A proline in an exposed loop, between a valine and an alanine, is the most distinctive residue of this site: five of the binder's side chains crowd onto it. The target is a TNT domain-containing protein from Thermomonosporaceae, and the binder is a 94-residue minibinder. Nothing here was tested at the bench; structures and outcomes alike are computed.

Target sequence: MRVFRRGATSAAIFCLTVVLTGTAASARPDGAGSPRSDACATPSGGSIAEIIKQAQACSEEAVRPQGVPQSADAVAAAVKDALHAQPQVCGPPYVHGDPRLGPVHLPRTGYFGYLLRGYIRYGGLSPSEFLYQYWDENKVPAPDWRYPPDDGFTHELKDINSRPERSRVTLHVGQYIDRFGAETGRFLSPGGASFPSRALPPDSLNTRADDPAHLCNYHLYRVKHRFDVDGGPAEPAFQQRGRGLQYVLVGAYVPGAPSRLSVQWLADNGFLERVY

Starting binder: MSDDLQERIEDRLRELVEKFGLSEDNVAVSDADDDTVELLVDKEHFPETIARAFLREAWDLGLEIDRSYSNQDDYSLFFRPRDDAERTFEERYR

Predicted starting complex, target first:
């Protein structure tokens, strides 16, 4: 099977995949897979619930069912142990010395290797071609990535003027959700979703200098009180396949929350437990 | 002292935040580990026209962006004193 092996690290990854996904391989129904030949294919229609279910499958596709159930707490502990053992993972140096291009050293094994399954940096473009296509040097107030519009959800008919493919969904107690990004943000994925399915830029993997304990800027949470989010497939971007299920926080969905709801507020107010 | 400098930068940024009517829910001003001050601001409430006007007023107060980071939701803008009195706003932010 994939990059994951038995043992504490393998058990943690396996538990996440059993809970959240269904199988693992290089991509997909044909067992190896380009992202475009499998559950990550563009939906051909159907209800929003069917679209979200397909996005969930895309998030979990690279891992195939394991027959042995595992507890969520054992998974969390194994993830912490695996991440602790590699303290310089996803920090400098950066490709061409450029933090936008992401860390030179990417893990290939363990839990982080599992998260990065199927990741091809820049998707076949050279670093300069990638920046030319995706980096806006002239953006105000500051140079920035060309993020997709509408919270990065896919659109009906693949047309920016059609409705974003999202729905209000409930996250339930005990679910794991994770994020490559500071706690000030609003975007999460089902815990263990592959990095390519999130359609994030390469610098999302950079360990922050002001938060070095979160290697690769990775955060893992367990839901402690249920709450609603917008859920739906991520728009392909940054040469990544996307179409994984993403969750976007909406302040109006959570009683007492600020209008701009962050992961930090949810963790500080008892909705999320900080696992990592 | 560097604490005095950061405090003055912070005060000027907080004045601008108030002047531009940015909600405390959408913005934060805080000291960085160096001599800069971070403005963390929600992108939805900081579109180009507002951002450009904000940067121009900060410039007139002697401040420029030292460095920036962002995610899909936020700009993280680190301000410092301007280091070249001869450079114009347009030369810095074209």
């Amino acid at each position: 099977m994939r990059v994951f092996r038995r043992g504490a690290t393998s058990a943690a990854i396996f538990c996440l995949t059993v809970v959240l996904t269904g199988t693992a391989a290089s991509a997909r129904p044909d067992g190896a897979g380009s992202p475009r030949s499998d559950a990550c294919a563009t939906p051909s229609g159907g209800s929003i619930a069917e679209i979200i279910k397909q996005a969930q499958a895309c998030s979990e596709e690279a891992v195939r069912p394991q027959g042995v159930p595992q507890s969520a707490d054992a998974v969390a502990a194994a993830v912490k142990d695996a991440l602790h053992a590699q303290p310089q993972v996803c920090g400098p140096p950066y490709v061409h010395g450029d933090p936008r291009l992401g860390p030179v050293h990417l893990p290939r094994t363990g839990y982080f290797g599992y998260l990065l399954r199927g990741y091809i940096r820049y998707g076949g473009l050279s670093p300069s071609e990638f920046l030319y296509q995706y980096w806006d040097e002239n953006k105000v107030p500051a140079p920035d990535w060309r993020y997709p519009p509408d919270d990065g959800f896919t659109h009906e008919l693949k047309d920016i003027n059609s409705r974003p493919e999202r729905s209000r969904v409930t996250l339930h107690v005990g679910q794991y959700i994770d994020r490559f990004g500071a706690e000030t943000g609003r975007f999460l994925s089902p815990g263990g979703a592959s990095f390519p399915s999130r359609a994030l830029p390469p610098d999302s993997l950079n360990t922050r200098a002001d938060d070095p304990a979160h290697l690769c800027n990775y955060h893992l949470y367990r839901v402690k009180h249920r709450f609603d989010v917008d859920g739906g497939p991520a728009e392909p971007a940054f040469q990544q396949r996307g179409r994984g299920l993403q969750y976007v926080l909406v302040g109006a969905y959570v009683p007492g929350a600020p209008s701009r709801l962050s992961v930090q507020w949810l963790a500080d107010n008892g909705f999320l437990e900080r696992v990592y | 002292m560097s604490d005095d400098l950061q405090e003055r930068i912070e005060d000027r940024l907080r004045e601008l935040v108030e002047k531009f009517g940015l909600s405390e829910d959408n913005v934060a001003v805080s000291d960085a580990d160096d001599d800069t001050v971070e403005l963390l601001v929600d992108k939805e409430h900081f579109p180009e026209t507002i951002a450009r006007a904000f940067l121009r007023e900060a410039w007139d107060l002697g401040l420029e962006i030292d460095r920036s980071y962002s995610n899909q939701d936020d700009y993280s803008l680190f301000f410092r004193p301007r280091d070249d009195a001869e450079r114009t706003f347009e030369e810095r932010y074209r």

That proline is the target's Pro141. In the starting model it meets the binder's Phe46, Ala51, Leu55, Tyr75 and Leu77, while Glu48 and Arg52 lie against the neighboring Val140. The rest of the site is charged. The binder's Asp42, Asp73 and Asp74 pair with the target's Arg260, Asp73 also pairs with Arg186, and the binder's Lys43 pairs with Asp144.

Each variant below is built on the incumbent, the best design so far, and compared with it. A variant that does better becomes the new incumbent; otherwise its edits are dropped.

### Variant 1: Leu55→Ala, Asn71→Asp

With Leu55→Ala on helix 2 and Asn71→Asp in a loop, the variant is a poorer predicted binder, so the incumbent stays. Leu55 packs against the target's Pro141; Ala55 makes no steady contact, probably because it is too small. Asp71 gains a salt bridge with the target's Arg179, which Asn71 only grazed. The binder also shifts in its pose, so the loss can't be pinned on one edit.

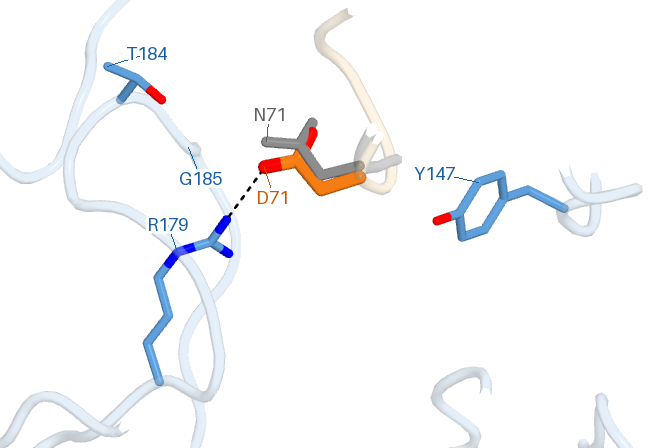
Asn71→Asp with the target's Tyr147, Arg179, Thr184 and Gly185; the old side chain is gray, the new one orange and the target's residues blue. These views use one predicted model apiece and draw its polar contacts as dashes; the text goes by what most predictions agree on, which may be fewer bonds.

### Variant 2: Asp42→Val, Asp73→Glu

Asp42→Val on strand 2 and Asp73→Glu in a loop also make a poorer predicted binder, and the incumbent is kept. Val42 still packs on the target's Arg260 but, being uncharged, can't keep Asp42's salt bridge. Glu73 retains its hydrogen bond to the backbone of Arg186 and its salt bridge with Arg260, but loses the one with Arg186. The pose moves, and the binder's Leu40 no longer packs on Thr184.

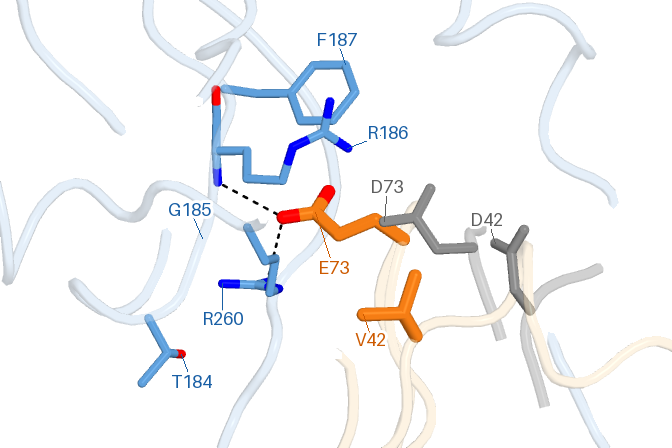
Asp73→Glu and Asp42→Val with the target's Thr184, Gly185, Arg186, Phe187 and Arg260.

### Variant 3: Ala51→Leu, Arg52→Glu

Two neighbors on helix 2 change here, Ala51→Leu and Arg52→Glu, and the result is a much poorer predicted binder. The incumbent stands. In it, Ala51 packs on the target's Pro141 and Arg52 on Val140. The model can't place the variant reliably, so its new contacts can't be read. Leucine's extra bulk and the reversed charge are both plausible causes.

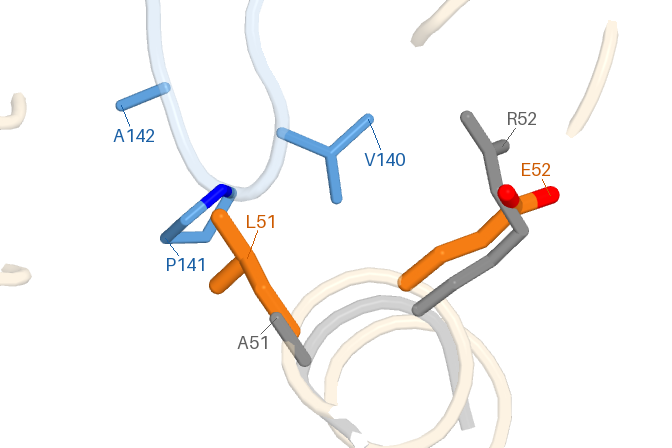
Ala51→Leu and Arg52→Glu near the target's Val140, Pro141 and Ala142, with the variant laid onto the earlier design's pose.

### Variant 4: Arg52→Tyr, Ser68→Lys

Arg52→Tyr on helix 2, paired with Ser68→Lys on strand 3, is a much poorer predicted binder and is set aside. Arg52 lies against the target's Val140, and Ser68 lightly touches Ala142 and Pro143. Again the binder has no trustworthy placement. Tyr52 lacks arginine's positive charge, which may matter, but Lys68 could equally be at fault.

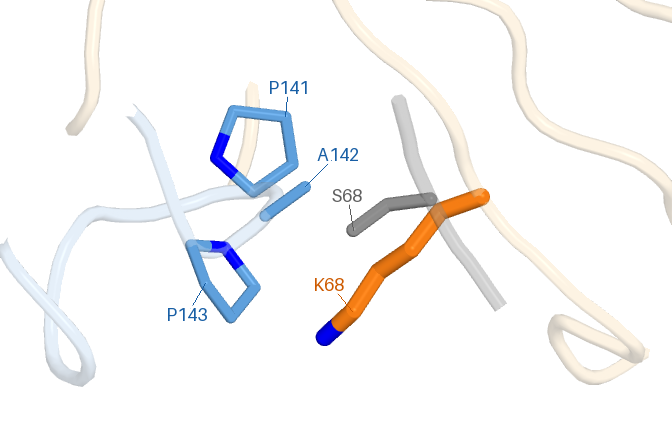
Ser68→Lys with the target's Pro141, Ala142 and Pro143.

### Variant 5: Asn26→Trp, Tyr69→Arg

Asn26→Trp in a loop and Tyr69→Arg on strand 3 together give a much better predicted binder, which becomes the incumbent. The contacts explain little of this. Trp26 only grazes the target's Arg260, as Asn26 did. Arg69 now packs on Arg208, where Tyr69 had no steady contact, although two positive charges sit close together there. The binder's unchanged Asp25 gains a hydrogen bond to Ser259.

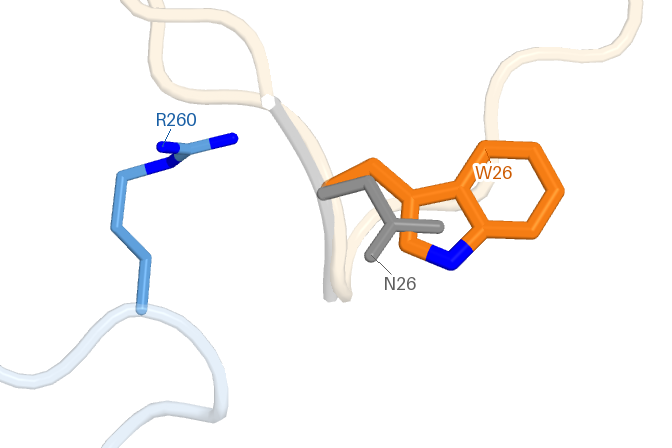
Asn26→Trp with the target's Arg260, the old binder laid onto the new pose.

### Variant 6: Leu40→Asn, Leu55→Phe

Leu40→Asn on strand 2 and Leu55→Phe on helix 2 make a much poorer predicted binder; the incumbent remains. Leu40 lightly touches the target's Thr184 and Arg260, and Leu55 packs on Pro141. No dependable pose emerges for the variant. Asparagine is polar where leucine was greasy, and phenylalanine is bulkier than leucine, so either edit could do harm.

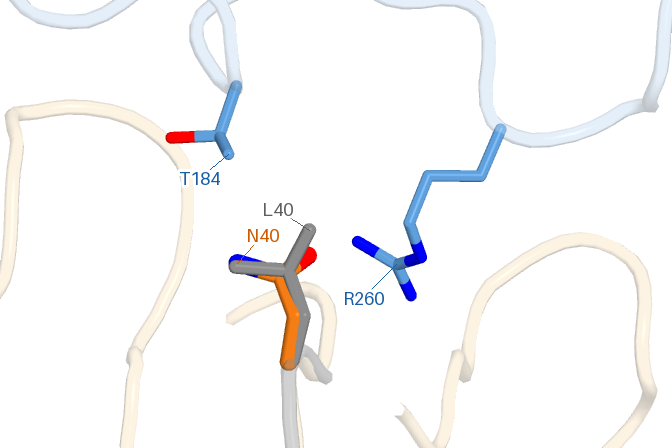
Leu40→Asn near the target's Thr184 and Arg260, with the variant laid onto the earlier design's pose.

### Variant 7: Leu40→Ile, Ala51→Asp

With Leu40→Ile on strand 2 and Ala51→Asp on helix 2, the variant is a much poorer predicted binder and isn't adopted. Its pose is too uncertain to show what replaces the old contacts. The likelier problem is Asp51, which puts a charge where Ala51 packed on the target's nonpolar Pro141, but Ile40 isn't cleared.

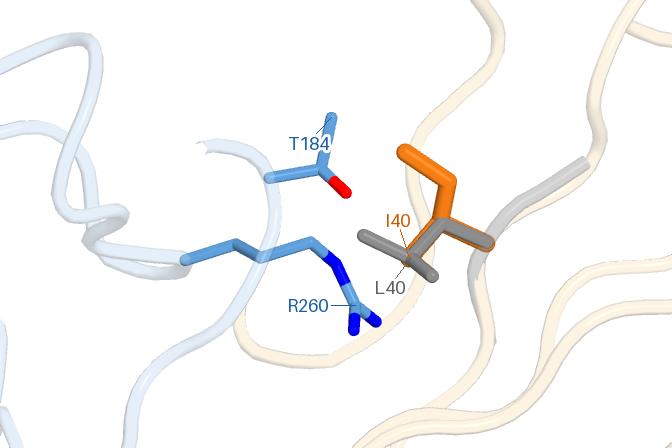
Leu40→Ile near the target's Thr184 and Arg260, with the variant laid onto the earlier design's pose.

### Variant 8: Val27→Ala, Arg69→Pro

Val27→Ala on strand 1 and Arg69→Pro on strand 3 leave a predicted binder about as good as before, so the incumbent stays. Position 27 has no steady target contact with either residue. Pro69 loses the packing on the target's Arg208, apparently at little cost, perhaps because that contact also brought two positive charges together.

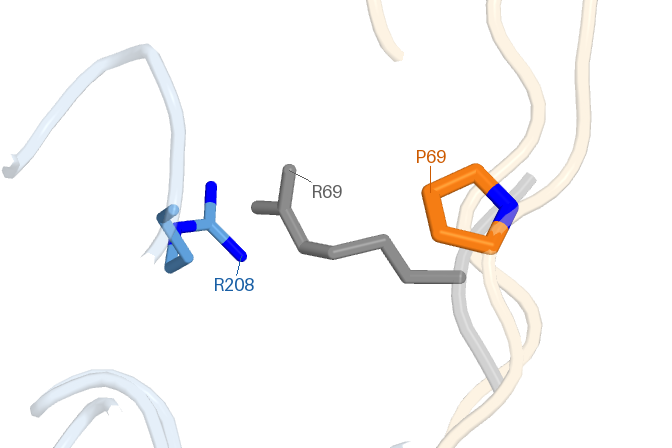
Arg69→Pro with the target's Arg208.

### Variant 9: Ser68→Leu, Ser70→Arg

Ser68→Leu on strand 3 and Ser70→Arg in the following loop yield a poorer predicted binder, and neither is kept. Yet both add contacts. Leu68 packs on the target's Pro141 and Ala142, and Arg70 packs on Trp135 and forms salt bridges with Asp144 and Asp203. Against that, the pose shifts, the binder's Leu55 leaves Pro141, and Asp25 loses its hydrogen bond to Ser259. The larger side chains may force that shift.

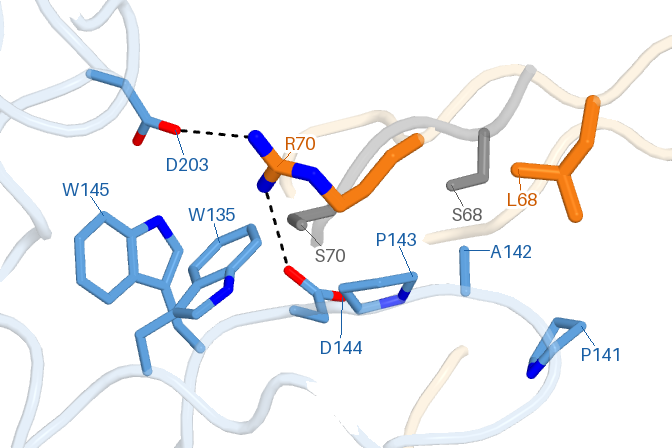
Ser70→Arg and Ser68→Leu with the target's Trp135, Pro141, Ala142, Pro143, Asp144, Trp145 and Asp203.

### Variant 10: Glu44→Lys, Ser76→Glu

Glu44→Lys in a loop and Ser76→Glu on strand 4 produce a better predicted binder, the new incumbent. Glu44 had no steady target contact; Lys44 forms a salt bridge with the target's Asp151, an attraction of opposite charges that may outweigh its closeness to the positive Arg186. Glu76 merely grazes Arg208. The edits were not separated, so the credit is shared.

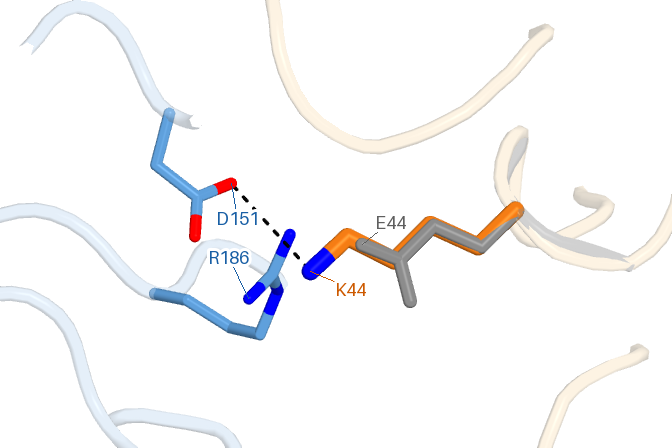
Glu44→Lys with the target's Asp151 and Arg186, the old binder laid onto the new pose.

### Variant 11: Val27→Ala, Asp74→Met

Val27→Ala on strand 1 and Asp74→Met on strand 4 give a predicted binder on a par with the incumbent, which is retained. Met74 swaps a salt bridge with the target's Arg260 for packing on the same residue. The binder's Asp73 gains a salt bridge with Arg260, which may compensate, though it gives up its hydrogen bond to Arg186's backbone. Trp26 now packs on Ser259 and Arg260.

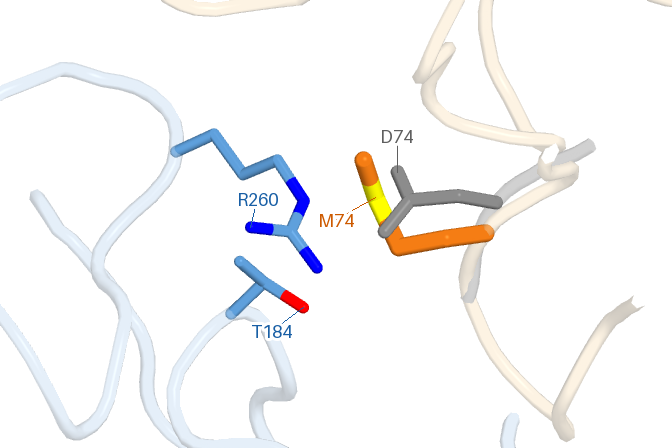
Asp74→Met with the target's Thr184 and Arg260.

### Variant 12: Asn71→Ser, Asp74→Met

Asn71→Ser in a loop, joined with Asp74→Met on strand 4, is predicted to bind about equally well, and the incumbent holds. Ser71 makes only light contacts, with the target's Tyr147 and Arg179, much as Asn71 did with Asp144 and Tyr147. Met74 again packs on Arg260 while the binder's Asp73 pairs with it, so the arginine still has a negative partner.

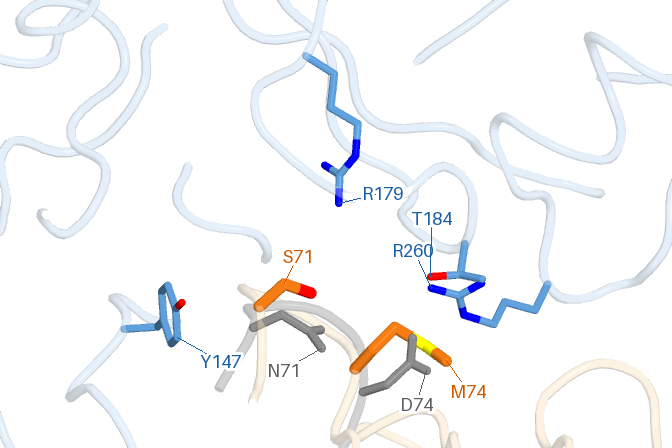
Asp74→Met and Asn71→Ser with the target's Tyr147, Arg179, Thr184 and Arg260.

### Variant 13: Leu40→Met, Arg52→Lys

Leu40→Met on strand 2 and Arg52→Lys on helix 2 make essentially no difference to predicted binding, so the incumbent stays. Met40 packs on the target's Thr184 just as Leu40 does. Lys52 touches Val140 more lightly than Arg52. Both edits are conservative, one keeping a nonpolar side chain and the other a positive charge, which fits the result.

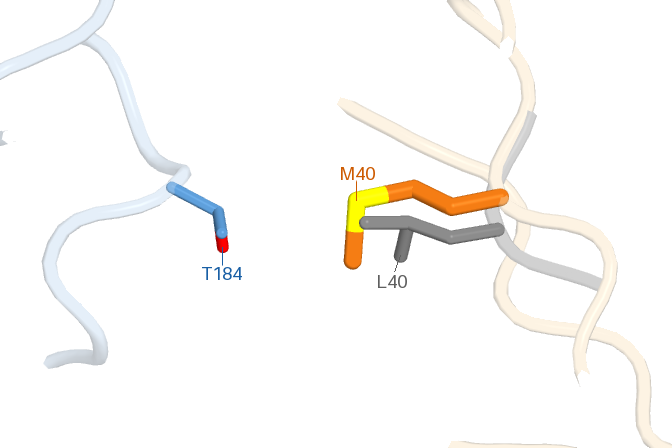
Leu40→Met with the target's Thr184.

### Variant 14: Ser70→Asn, Asp73→Phe

Two loop edits, Ser70→Asn and Asp73→Phe, make a poorer predicted binder, and the incumbent is unchanged. Asn70 keeps a hydrogen bond to the target's Asp144 and adds one to Pro143's backbone, but no longer packs on Trp135. Phe73 packs on Asp151, Arg186, Phe187 and Val248, yet without a charge it can't keep Asp73's salt bridge with Arg186, a likely part of the loss.

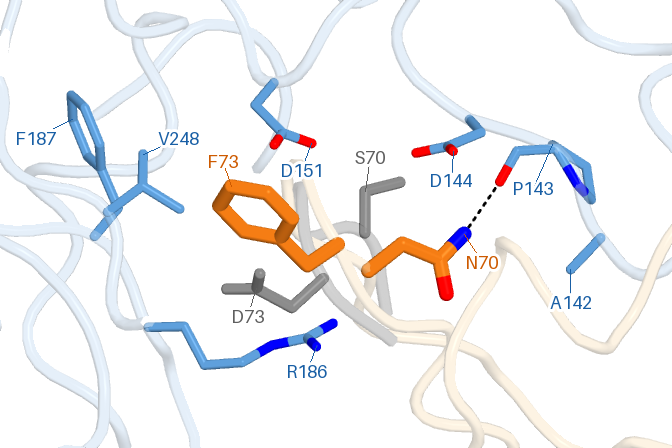
Asp73→Phe and Ser70→Asn with the target's Ala142, Pro143, Asp144, Asp151, Arg186, Phe187 and Val248.

### Variant 15: Asp25→Val, Tyr75→Glu

Asp25→Val in a loop and Tyr75→Glu on strand 4 result in a much poorer predicted binder, which is discarded. In the incumbent, Asp25 packs on the target's Pro258 and Tyr75 on Pro141. The variant can't be placed with confidence. Replacing an aromatic ring with a charge beside Pro141 is a reasonable suspect, though Val25 may contribute.

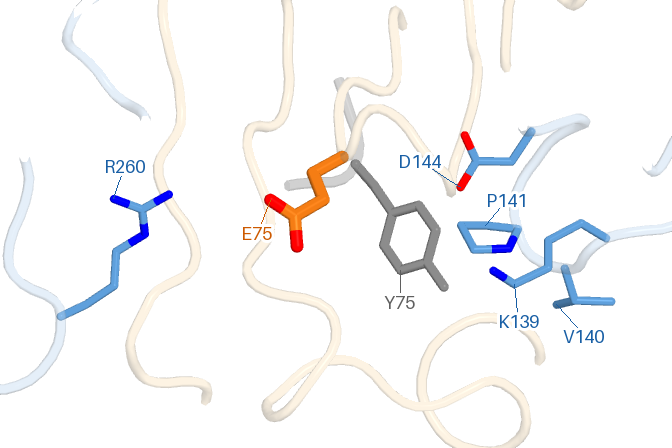
Tyr75→Glu near the target's Lys139, Val140, Pro141, Asp144 and Arg260, with the variant laid onto the earlier design's pose.

### Variant 16: Asp42→Tyr, Asp73→Ile

Asp42→Tyr on strand 2 and Asp73→Ile in a loop give a much poorer predicted binder; the incumbent is kept. Tyr42 packs on the target's Arg186 instead of pairing with Arg260. Ile73 still packs on Arg186 and Phe187 but loses its salt bridge and hydrogen bond. The binder's Asp74 picks up a salt bridge with Arg186, and Lys44 loses the one with Asp151. Removing two negative charges facing arginines probably hurts.

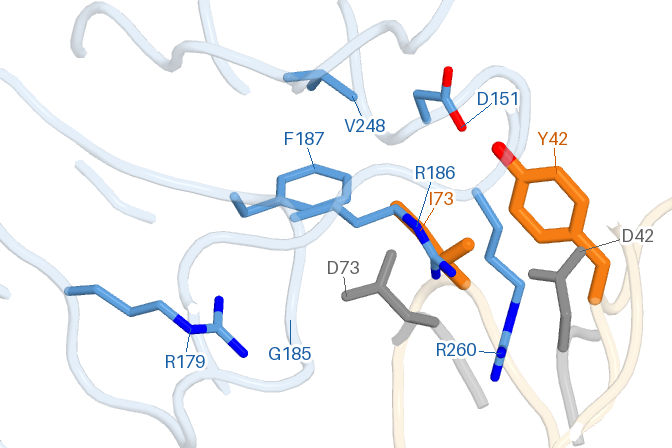
Asp73→Ile and Asp42→Tyr with the target's Asp151, Arg179, Gly185, Arg186, Phe187, Val248 and Arg260.

### What this target wants from a binder

The best design overall is the incumbent from variant 10, carrying Asn26→Trp, Tyr69→Arg, Glu44→Lys and Ser76→Glu. It is a much better predicted binder than the starting design.

Final binder: MSDDLQERIEDRLRELVEKFGLSEDWVAVSDADDDTVELLVDKKHFPETIARAFLREAWDLGLEIDRSRSNQDDYELFFRPRDDAERTFEERYR

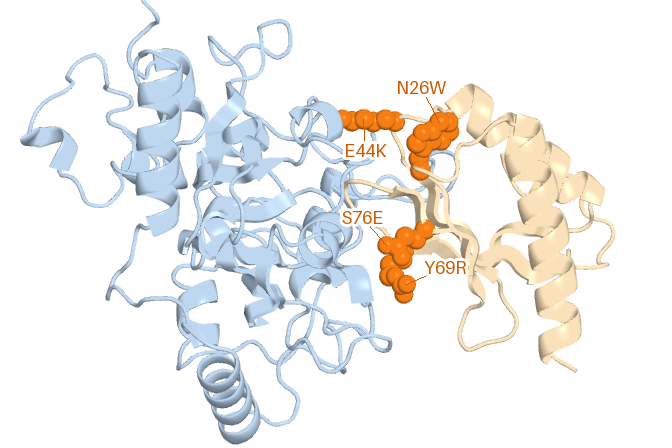
The whole final complex, with the target pale blue, the binder pale orange and the side chains that differ from the start shown as orange spheres.

The predictions favor a nonpolar patch against the target's Pro141 and Val140. Phe46, Ala51, Leu55, Tyr75 and Leu77 supply it, with Arg52 at its edge. Ala51 is best left small and uncharged, Leu55 left as leucine, and Tyr75 left aromatic, though every edit there came with another. Position 52 seems to want a positive charge: lysine is tolerated, while glutamate and tyrosine appear in much poorer variants. Position 40 accepts methionine as well as leucine; asparagine and isoleucine look risky, with their partners possibly to blame.

Around the target's Arg186 and Arg260, the predictions favor negative charge. Asp73 is the one to protect, since glutamate, phenylalanine and isoleucine all accompany losses. Asp42 also looks worth keeping, although it was only ever changed together with Asp73. Asp74 is more forgiving, as methionine serves about equally well while Asp73 remains. Lys44, opposite Asp151, is a promising addition.

Small Ser68 and Ser70 are safer than the larger replacements tried, even those that add contacts. Position 69 doesn't need arginine, so Trp26 may deserve more of the credit for variant 5, but it was never tested alone. More contacts, in short, don't guarantee a better predicted binder; keeping the nonpolar patch and the charge pairs together matters more.